Fitting a nanobody to a charged helical surface

How can a binder grip a surface that mixes opposite charges with greasy patches? This site on anthranilate phosphoribosyltransferase from Cyanophyceae is mostly helical, with acidic side chains, an arginine and exposed hydrophobic groups. Covering any of its charges costs hydration that the binder must repay.

Target sequence: MQSGTPTHSMPLEELIEQILNSHSITRDEEHRLVSALSGSIAMDEDLQAAIQRIFYGMRHGLLNVVD

Starting nanobody: QVQLVESGGGLVQPGGSLRLSCAASGSFSRFSYVGWYRQAPGKQRELVAHISSGGSTNYADSVKGRFTISRDNAKNTVYLQMNSLKPEDTAVYYCNENLLPNPDVPVPDDDPFASWGQGTQVTVSS

The predicted pose of the binder on its target:
């Protein structure tokens, strides 16, 4: 069985929706979100706010961080 | 962060209808759920209904079949059509936008990623 479904190949918007709906995030997904915020590609305000919401949830125990 | 203003509350007899409106000062997030919570005196605030940007709806069991939530993205407005009203529906109804809806965990009052209206009173009494 393979748990390595490549979340980095999923569109960022779909990944964010999956994280918000499942209330769970992996370390790989976290690193991908950090990279997206640091990237040179502009993101709209909704996308940026959703990523910041996810980080807030991680800091405050509202999301499960899984490996 | 949008500001939310509710309207449409009032006094109605059992079996009557009301339509609540929630107007936002700007566009709702495409990642949020927008909807209605209610709080009766001495009770905890409970979800009534919410709707996603894609149109997915969720209703409390106590209102299914009687209440319908809808949204008009061009007007930044969400509506709650309340039919067949009962005395148990008496409460202050609050509009809410929330980026992290968790059906198992209530939205904290101090969550900076949730917006609340000031509430509109609905009273169902003969």
């Amino acid at each position: 069985m393979q748990s390595g479904t490549p979340t980095h190949s999923m569109p960022l918007e779909e990944l964010i929706e999956q994280i918000l709906n499942s209330h769970s995030i992996t370390r790989d997904e976290e690193h991908r979100l950090v990279s997206a915020l640091s990237g040179s590609i502009a993101m709209d305000e909704d996308l940026q706010a959703a990523i910041q919401r996810i980080f807030y949830g991680m800091r405050h125990g509202l999301l499960n961080v899984v490996d | 962060q949008v500001q939310l203003v509710e309207s449409g509350g009032g006094l109605v007899q059992p079996g009557g209808s009301l339509r609540l409106s929630c107007a936002a000062s700007g566009s709702f997030s495409r990642f949020s759920y927008v909807g209605w919570y209610r709080q009766a005196p001495g009770k905890q605030r409970e979800l009534v209904a919410h709707i996603s940007s894609g149109g997915s709806t969720n209703y409390a069991d106590s209102v299914k079949g009687r209440f319908t939530i809808s949204r008009d993205n061009a007007k930044n407005t969400v509506y709650l059509q309340m039919n067949s009203l009962k005395p148990e529906d008496t409460a202050v109804y609050y509009c809410n936008e929330n980026l992290l809806p968790n059906p198992d965990v209530p939205v904290p009052d101090d969550d900076p990623f949730a917006s609340w209206g000031q509430g509109t009173q609905v009273t169902v009494s003969s």

Numbering is sequential along each chain, without an antibody scheme. Every structure and binding outcome here is a prediction, with no measured affinity behind it.

Initially, the binder's CDR1 loop sets Arg30 against target Glu13, Asp44 and Asp46, with Phe31 alongside. Its CDR3 loop lies across target His23, Arg53 and Tyr56. Each round edits the template, meaning the best design so far.

Round 1. Problem: How does the Y33T, L100G, P112Q variant stack up against the template?

Solution: Behind it in predicted binding, with no reliable pose. Binder Leu100 loses the side chain that lies against target Leu20, His23, Arg53 and Leu63, and Pro112 the ring that meets target Tyr56. Lost nonpolar contact may contribute, but no edit is isolated.

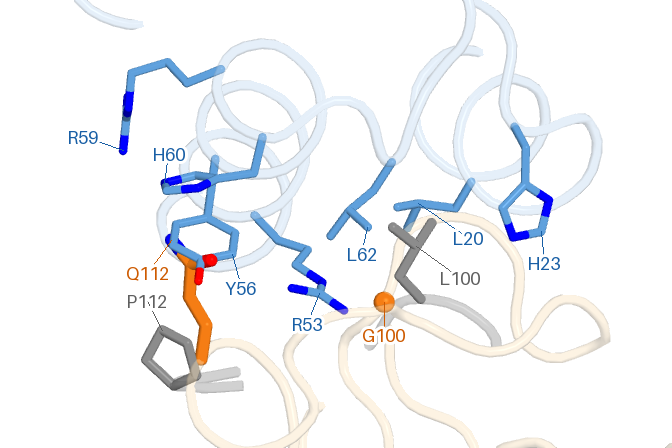
L100G and P112Q, overlaid on the earlier pose near target Leu20, His23, Arg53 and Tyr56, with old side chains gray, new ones orange and target residues blue. Here and below, any dashes link polar atoms that lie close in one sampled model; the text goes by what most predictions agree on, which may be fewer bonds.

Round 2. Problem: Should we expect N98Y, L100Q and D111E to boost binding?

Solution: No, expect a decline. Binder Gln100 only brushes target Arg53, and Tyr98 finds no lasting partner. Glu111 trades the Arg53 salt bridge for a hydrogen bond to target Tyr56, possibly a poor exchange.

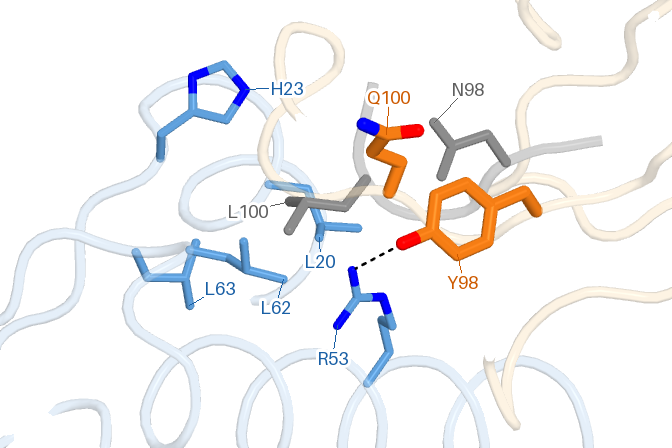
L100Q and N98Y near target Leu20, His23 and Arg53.

Round 3. Problem: How does Y33H look for binding?

Solution: Unremarkable, with predicted binding about unchanged. Binder Tyr33 only grazes target Asn21 and histidine makes no stable contact, so little seems to be at stake. The template stays.

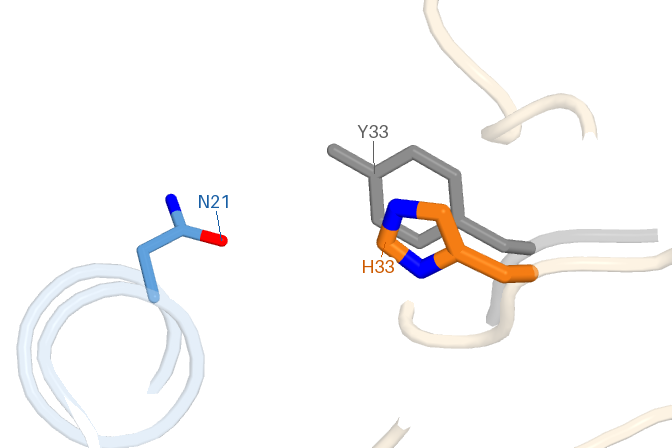
Y33H beside target Asn21.

Round 4. Problem: How does S29N compare with the template?

Solution: It is predicted to come out ahead, and becomes the template. In CDR1, Ser29 hardly reaches target Asp46, whereas Asn29 rests against it and hydrogen-bonds to its backbone. The longer amide side chain probably bridges a gap that serine cannot.

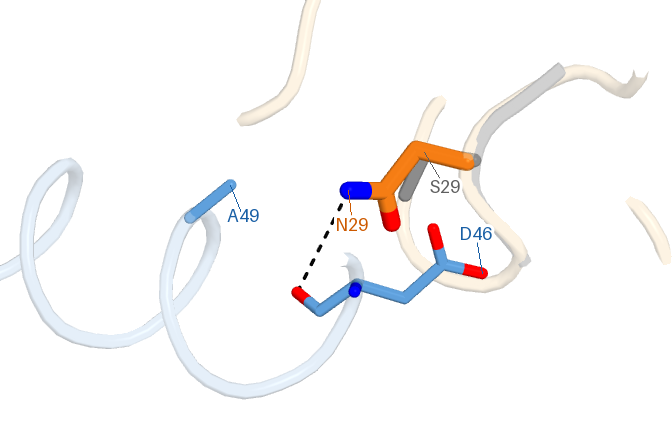
S29N near target Asp46 and Ala49.

Round 5. Problem: Should we expect a boost from R30K, N102Q and P112L?

Solution: No, a drop is predicted. Binder Lys30 keeps salt bridges to target Glu13 and Asp44 but loses the one to Asp46; arginine's broad guanidinium may span the cluster better. Gln102 gains a hydrogen bond to target His23, while Leu112 leaves target Tyr56.

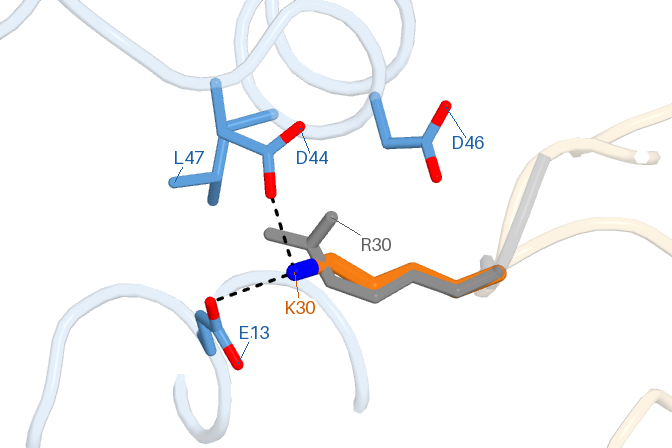
R30K among target Glu13, Asp44 and Asp46.

Round 6. Problem: How does F28S look for binding?

Solution: Poor; computed binding deteriorates. Both side chains merely skim target Asp46, so the contacts do not explain it. Binder Phe28 might support the shape of CDR1.

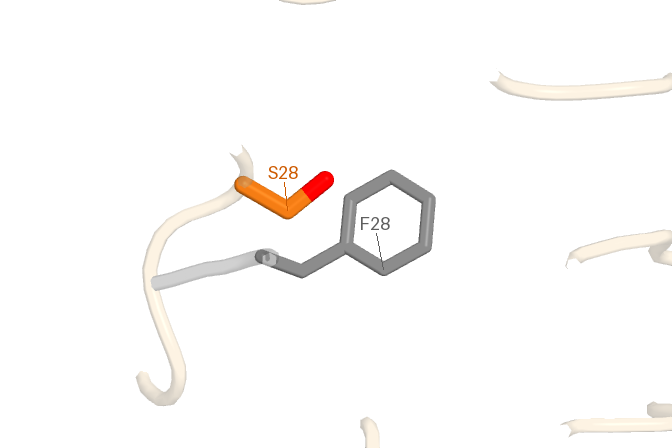
F28S, with no target residue close enough to draw.

Round 7. Problem: How does N98S, L99E, D111G stack up against the template?

Solution: Behind it, by prediction. Binder Glu99 gains a salt bridge to target Arg53 as Gly111 gives one up, and Ser98 remains marginal. Moving the acid apparently fails to compensate in this combination.

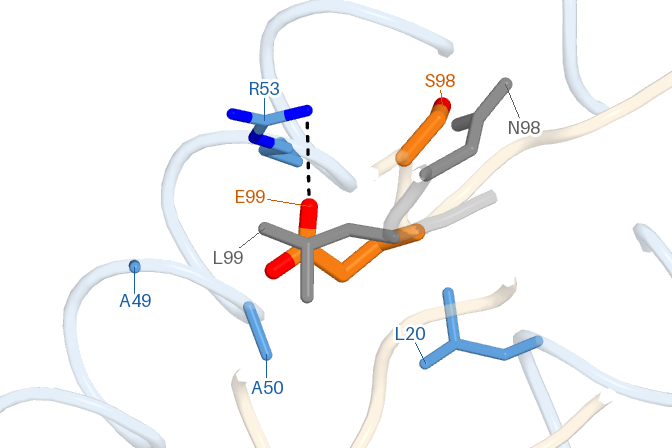
L99E and N98S near target Leu20, Ala49, Ala50 and Arg53.

Round 8. Problem: Should we expect N102T to boost binding?

Solution: No, expect essentially no change. Binder Thr102 leans on target His23 as asparagine does, suggesting that either small polar residue serves. The edit is not kept.

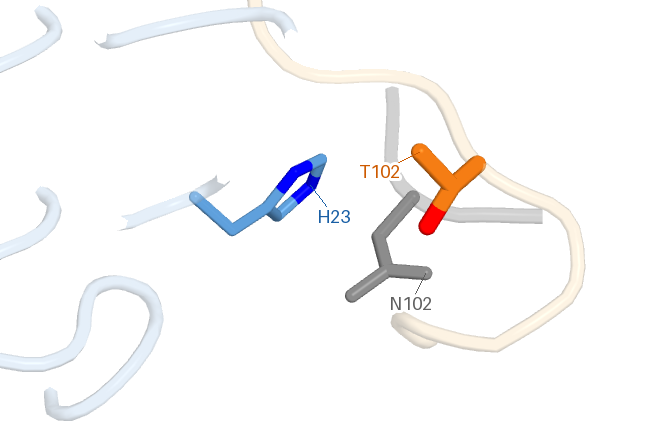
N102T beside target His23.

Round 9. Problem: How do R30E, N102T and F113M look together?

Solution: Very poor; predicted binding falls sharply and no pose is dependable. Binder Glu30 would face the target's acids with a like charge, while Met113 replaces the ring lying on target Gln52, Arg53 and Tyr56. N102T is neutral alone, so suspicion falls on the other two.

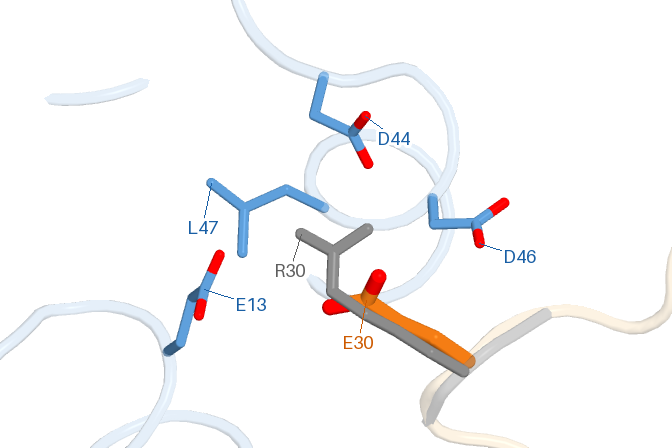
R30E near target Glu13, Asp44 and Asp46.

Round 10. Problem: Where does F31I, L99K, P101Y stand against the template?

Solution: Far behind in predicted binding, without a credible pose. Binder Phe31 nestles among target Glu13, Ile16, Glu17, Asp46, Leu47 and Ala50, a space that isoleucine may fill poorly. Lys99 would bring positive charge near target Arg53, and Tyr101 replaces a proline whose backbone bonds to target His23.

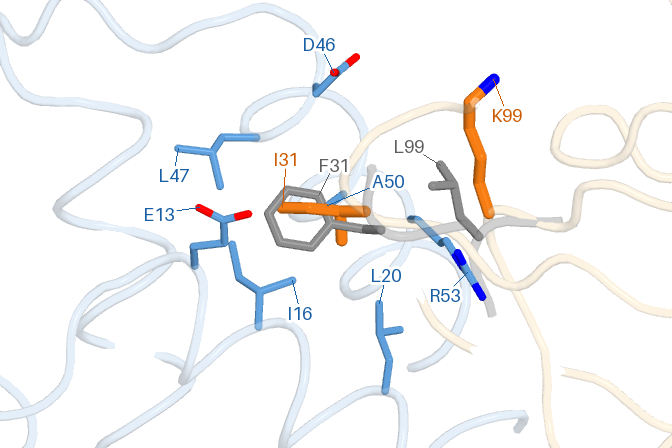
F31I and L99K near target Ile16, Leu47, Ala50 and Arg53.

Round 11. Problem: Should we expect L100N, P101G and V105E to boost binding?

Solution: Yes, a boost is predicted, and all three enter the template. Binder Asn100 swaps leucine's packing for a hydrogen bond to target Arg53 and a backbone bond to target His23. Gly101 gives up its own His23 bond but may let the loop adjust; position 105 has no lasting contact either way. The credit cannot be divided, but leucine at 100 appears dispensable.

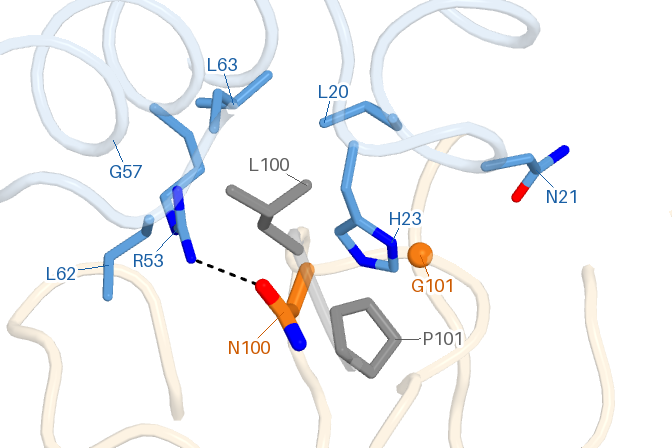
L100N and P101G near target Leu20, Asn21, His23 and Arg53.

Round 12. Problem: How do R30N, Y33S and G101T look for binding?

Solution: Very poor; the prediction worsens greatly and the pose is uncertain. Binder Asn30 cannot form salt bridges, Ser33 replaces a tyrosine now hydrogen-bonded to target Asn21, and Thr101 restricts the backbone. The lost charge is a plausible contributor.

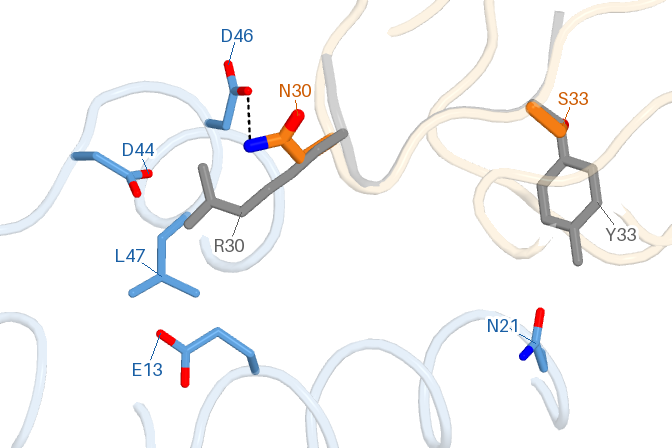
R30N and Y33S near target Glu13, Asn21, Asp44 and Asp46.

Round 13. Problem: How does G101E, P103T, D111L compare with the template?

Solution: It is predicted to trail badly. Binder Leu111 cannot pair with target Arg53, and Asn100 loses its backbone bond to target His23. Glu101 and Thr103 find no steady partners, so CDR3 seems to loosen its hold.

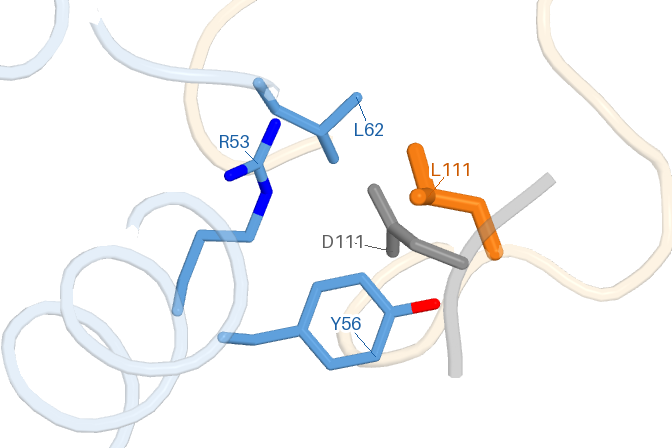
D111L near target Arg53, Tyr56 and Leu62.

Round 14. Problem: Should we expect a boost from R30I, F31L and D111G?

Solution: No, expect a steep decline, with no trustworthy pose. The binder loses both charges that pair with the target, along with Phe31's ring, probably weakening both loops at once.

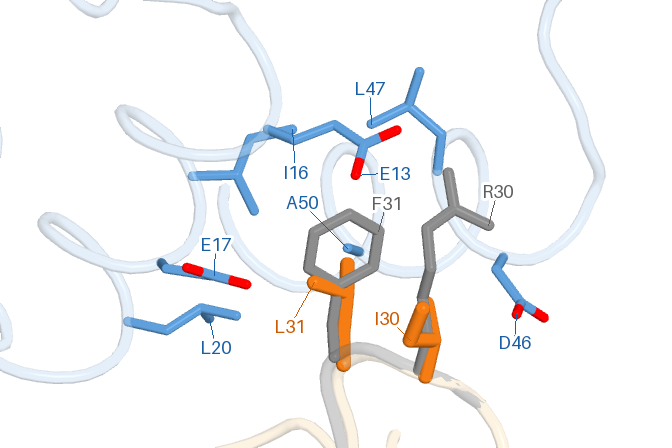
F31L and R30I, overlaid on the earlier pose near target Glu13, Ile16, Asp46 and Leu47.

Round 15. Problem: How do F28L, F31G and L99H look for binding?

Solution: Very poor; modelled binding drops heavily and no pose is secure. Binder Gly31 would vacate the space by target Ile16 and Leu47. Changing Phe28, and putting polar histidine against target Ala49 and Arg53, may add to the cost.

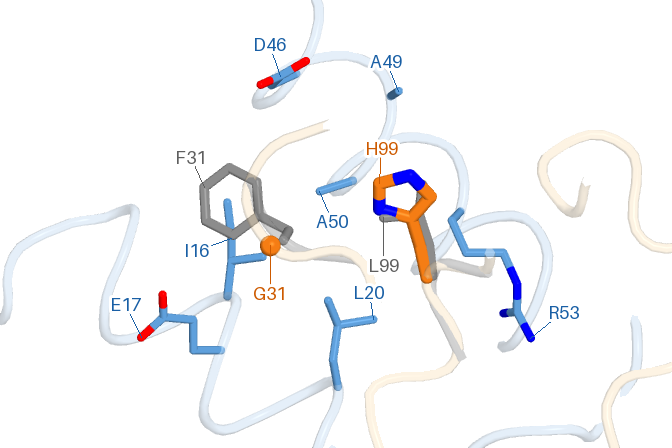
F31G and L99H, overlaid on the earlier pose near target Ile16, Ala49, Ala50 and Arg53.

Round 16. Problem: How does N29S, N102G, P112G stack up against the template?

Solution: Far behind in predicted binding. Binder Ser29 undoes round 4, Gly102 loses a backbone bond to target His23, and Gly112 leaves target Tyr56. The unedited Asp111 also loses its salt bridge, perhaps because the glycines slacken CDR3.

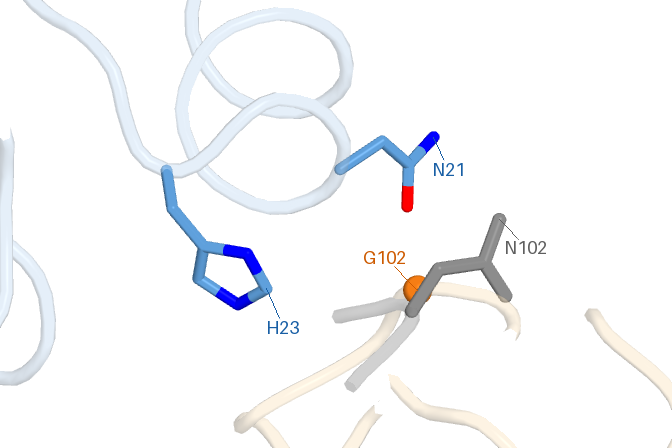
N102G near target Asn21 and His23.

Round 17. Problem: Should we expect P103T, D104R and E105G to boost binding?

Solution: Yes, the prediction improves, and this becomes the template. Binder Thr103 only grazes target His23, and neither Arg104 nor Gly105 holds the target, so contacts offer no explanation. Loop shape or reduced negative charge might matter.

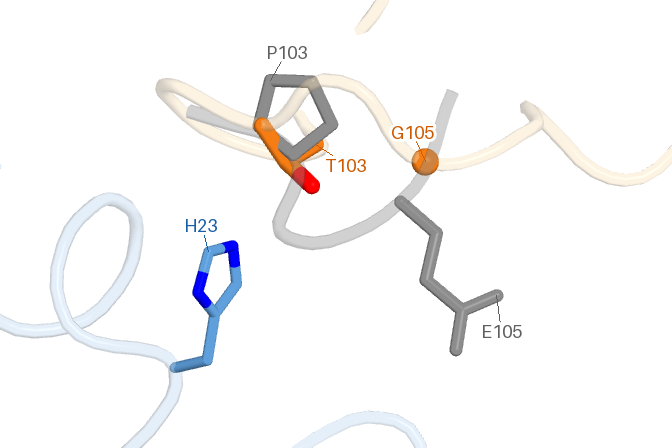
E105G and P103T near target His23.

Round 18. Problem: How do F28Y, F31M and T103P look for binding?

Solution: Very poor; predicted binding falls steeply, leaving no convincing pose. Binder positions 28 and 103 scarcely meet the target, pointing to flexible Met31 as a weak substitute for the flat ring, though this is not isolated.

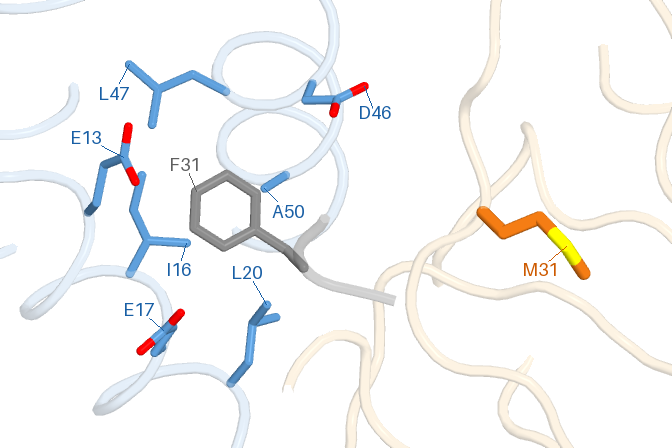
F31M, overlaid on the earlier pose near target Ile16, Glu17, Leu47 and Ala50.

The best design comes from round 17 and carries S29N, L100N, P101G, P103T, D104R and V105G. It is predicted to bind far better than the start, with a confidently modelled interface.

Final nanobody: QVQLVESGGGLVQPGGSLRLSCAASGSFNRFSYVGWYRQAPGKQRELVAHISSGGSTNYADSVKGRFTISRDNAKNTVYLQMNSLKPEDTAVYYCNENLNGNTRGPVPDDDPFASWGQGTQVTVSS

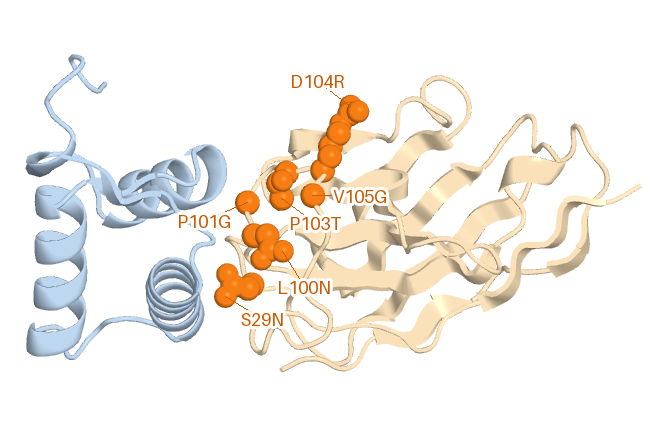
The final complex, target pale blue and binder pale orange, with side chains that differ from the start as orange spheres.

What does this target want? In CDR1, the predictions favor arginine at 30 for the target's acidic cluster, phenylalanine at 31 against target Ile16, Leu47 and Ala50, and asparagine at 29 for the Asp46 backbone. In CDR3, they favor surrounding target Arg53 with a hydrophobic Leu99, a hydrogen-bonding Asn100 beside Gly101, and an acidic Asp111, while Pro112 and Phe113 cover target Tyr56. Binder positions 33 and 102 tolerate the conservative swaps tried alone.

The predictions argue against removing or reversing the charges at binder positions 30 and 111, replacing the ring at 31, or shrinking Phe28 to serine despite its slight contact. Most of this evidence comes from combined edits; only the predicted gain from Asn29 and loss from Ser28 are isolated.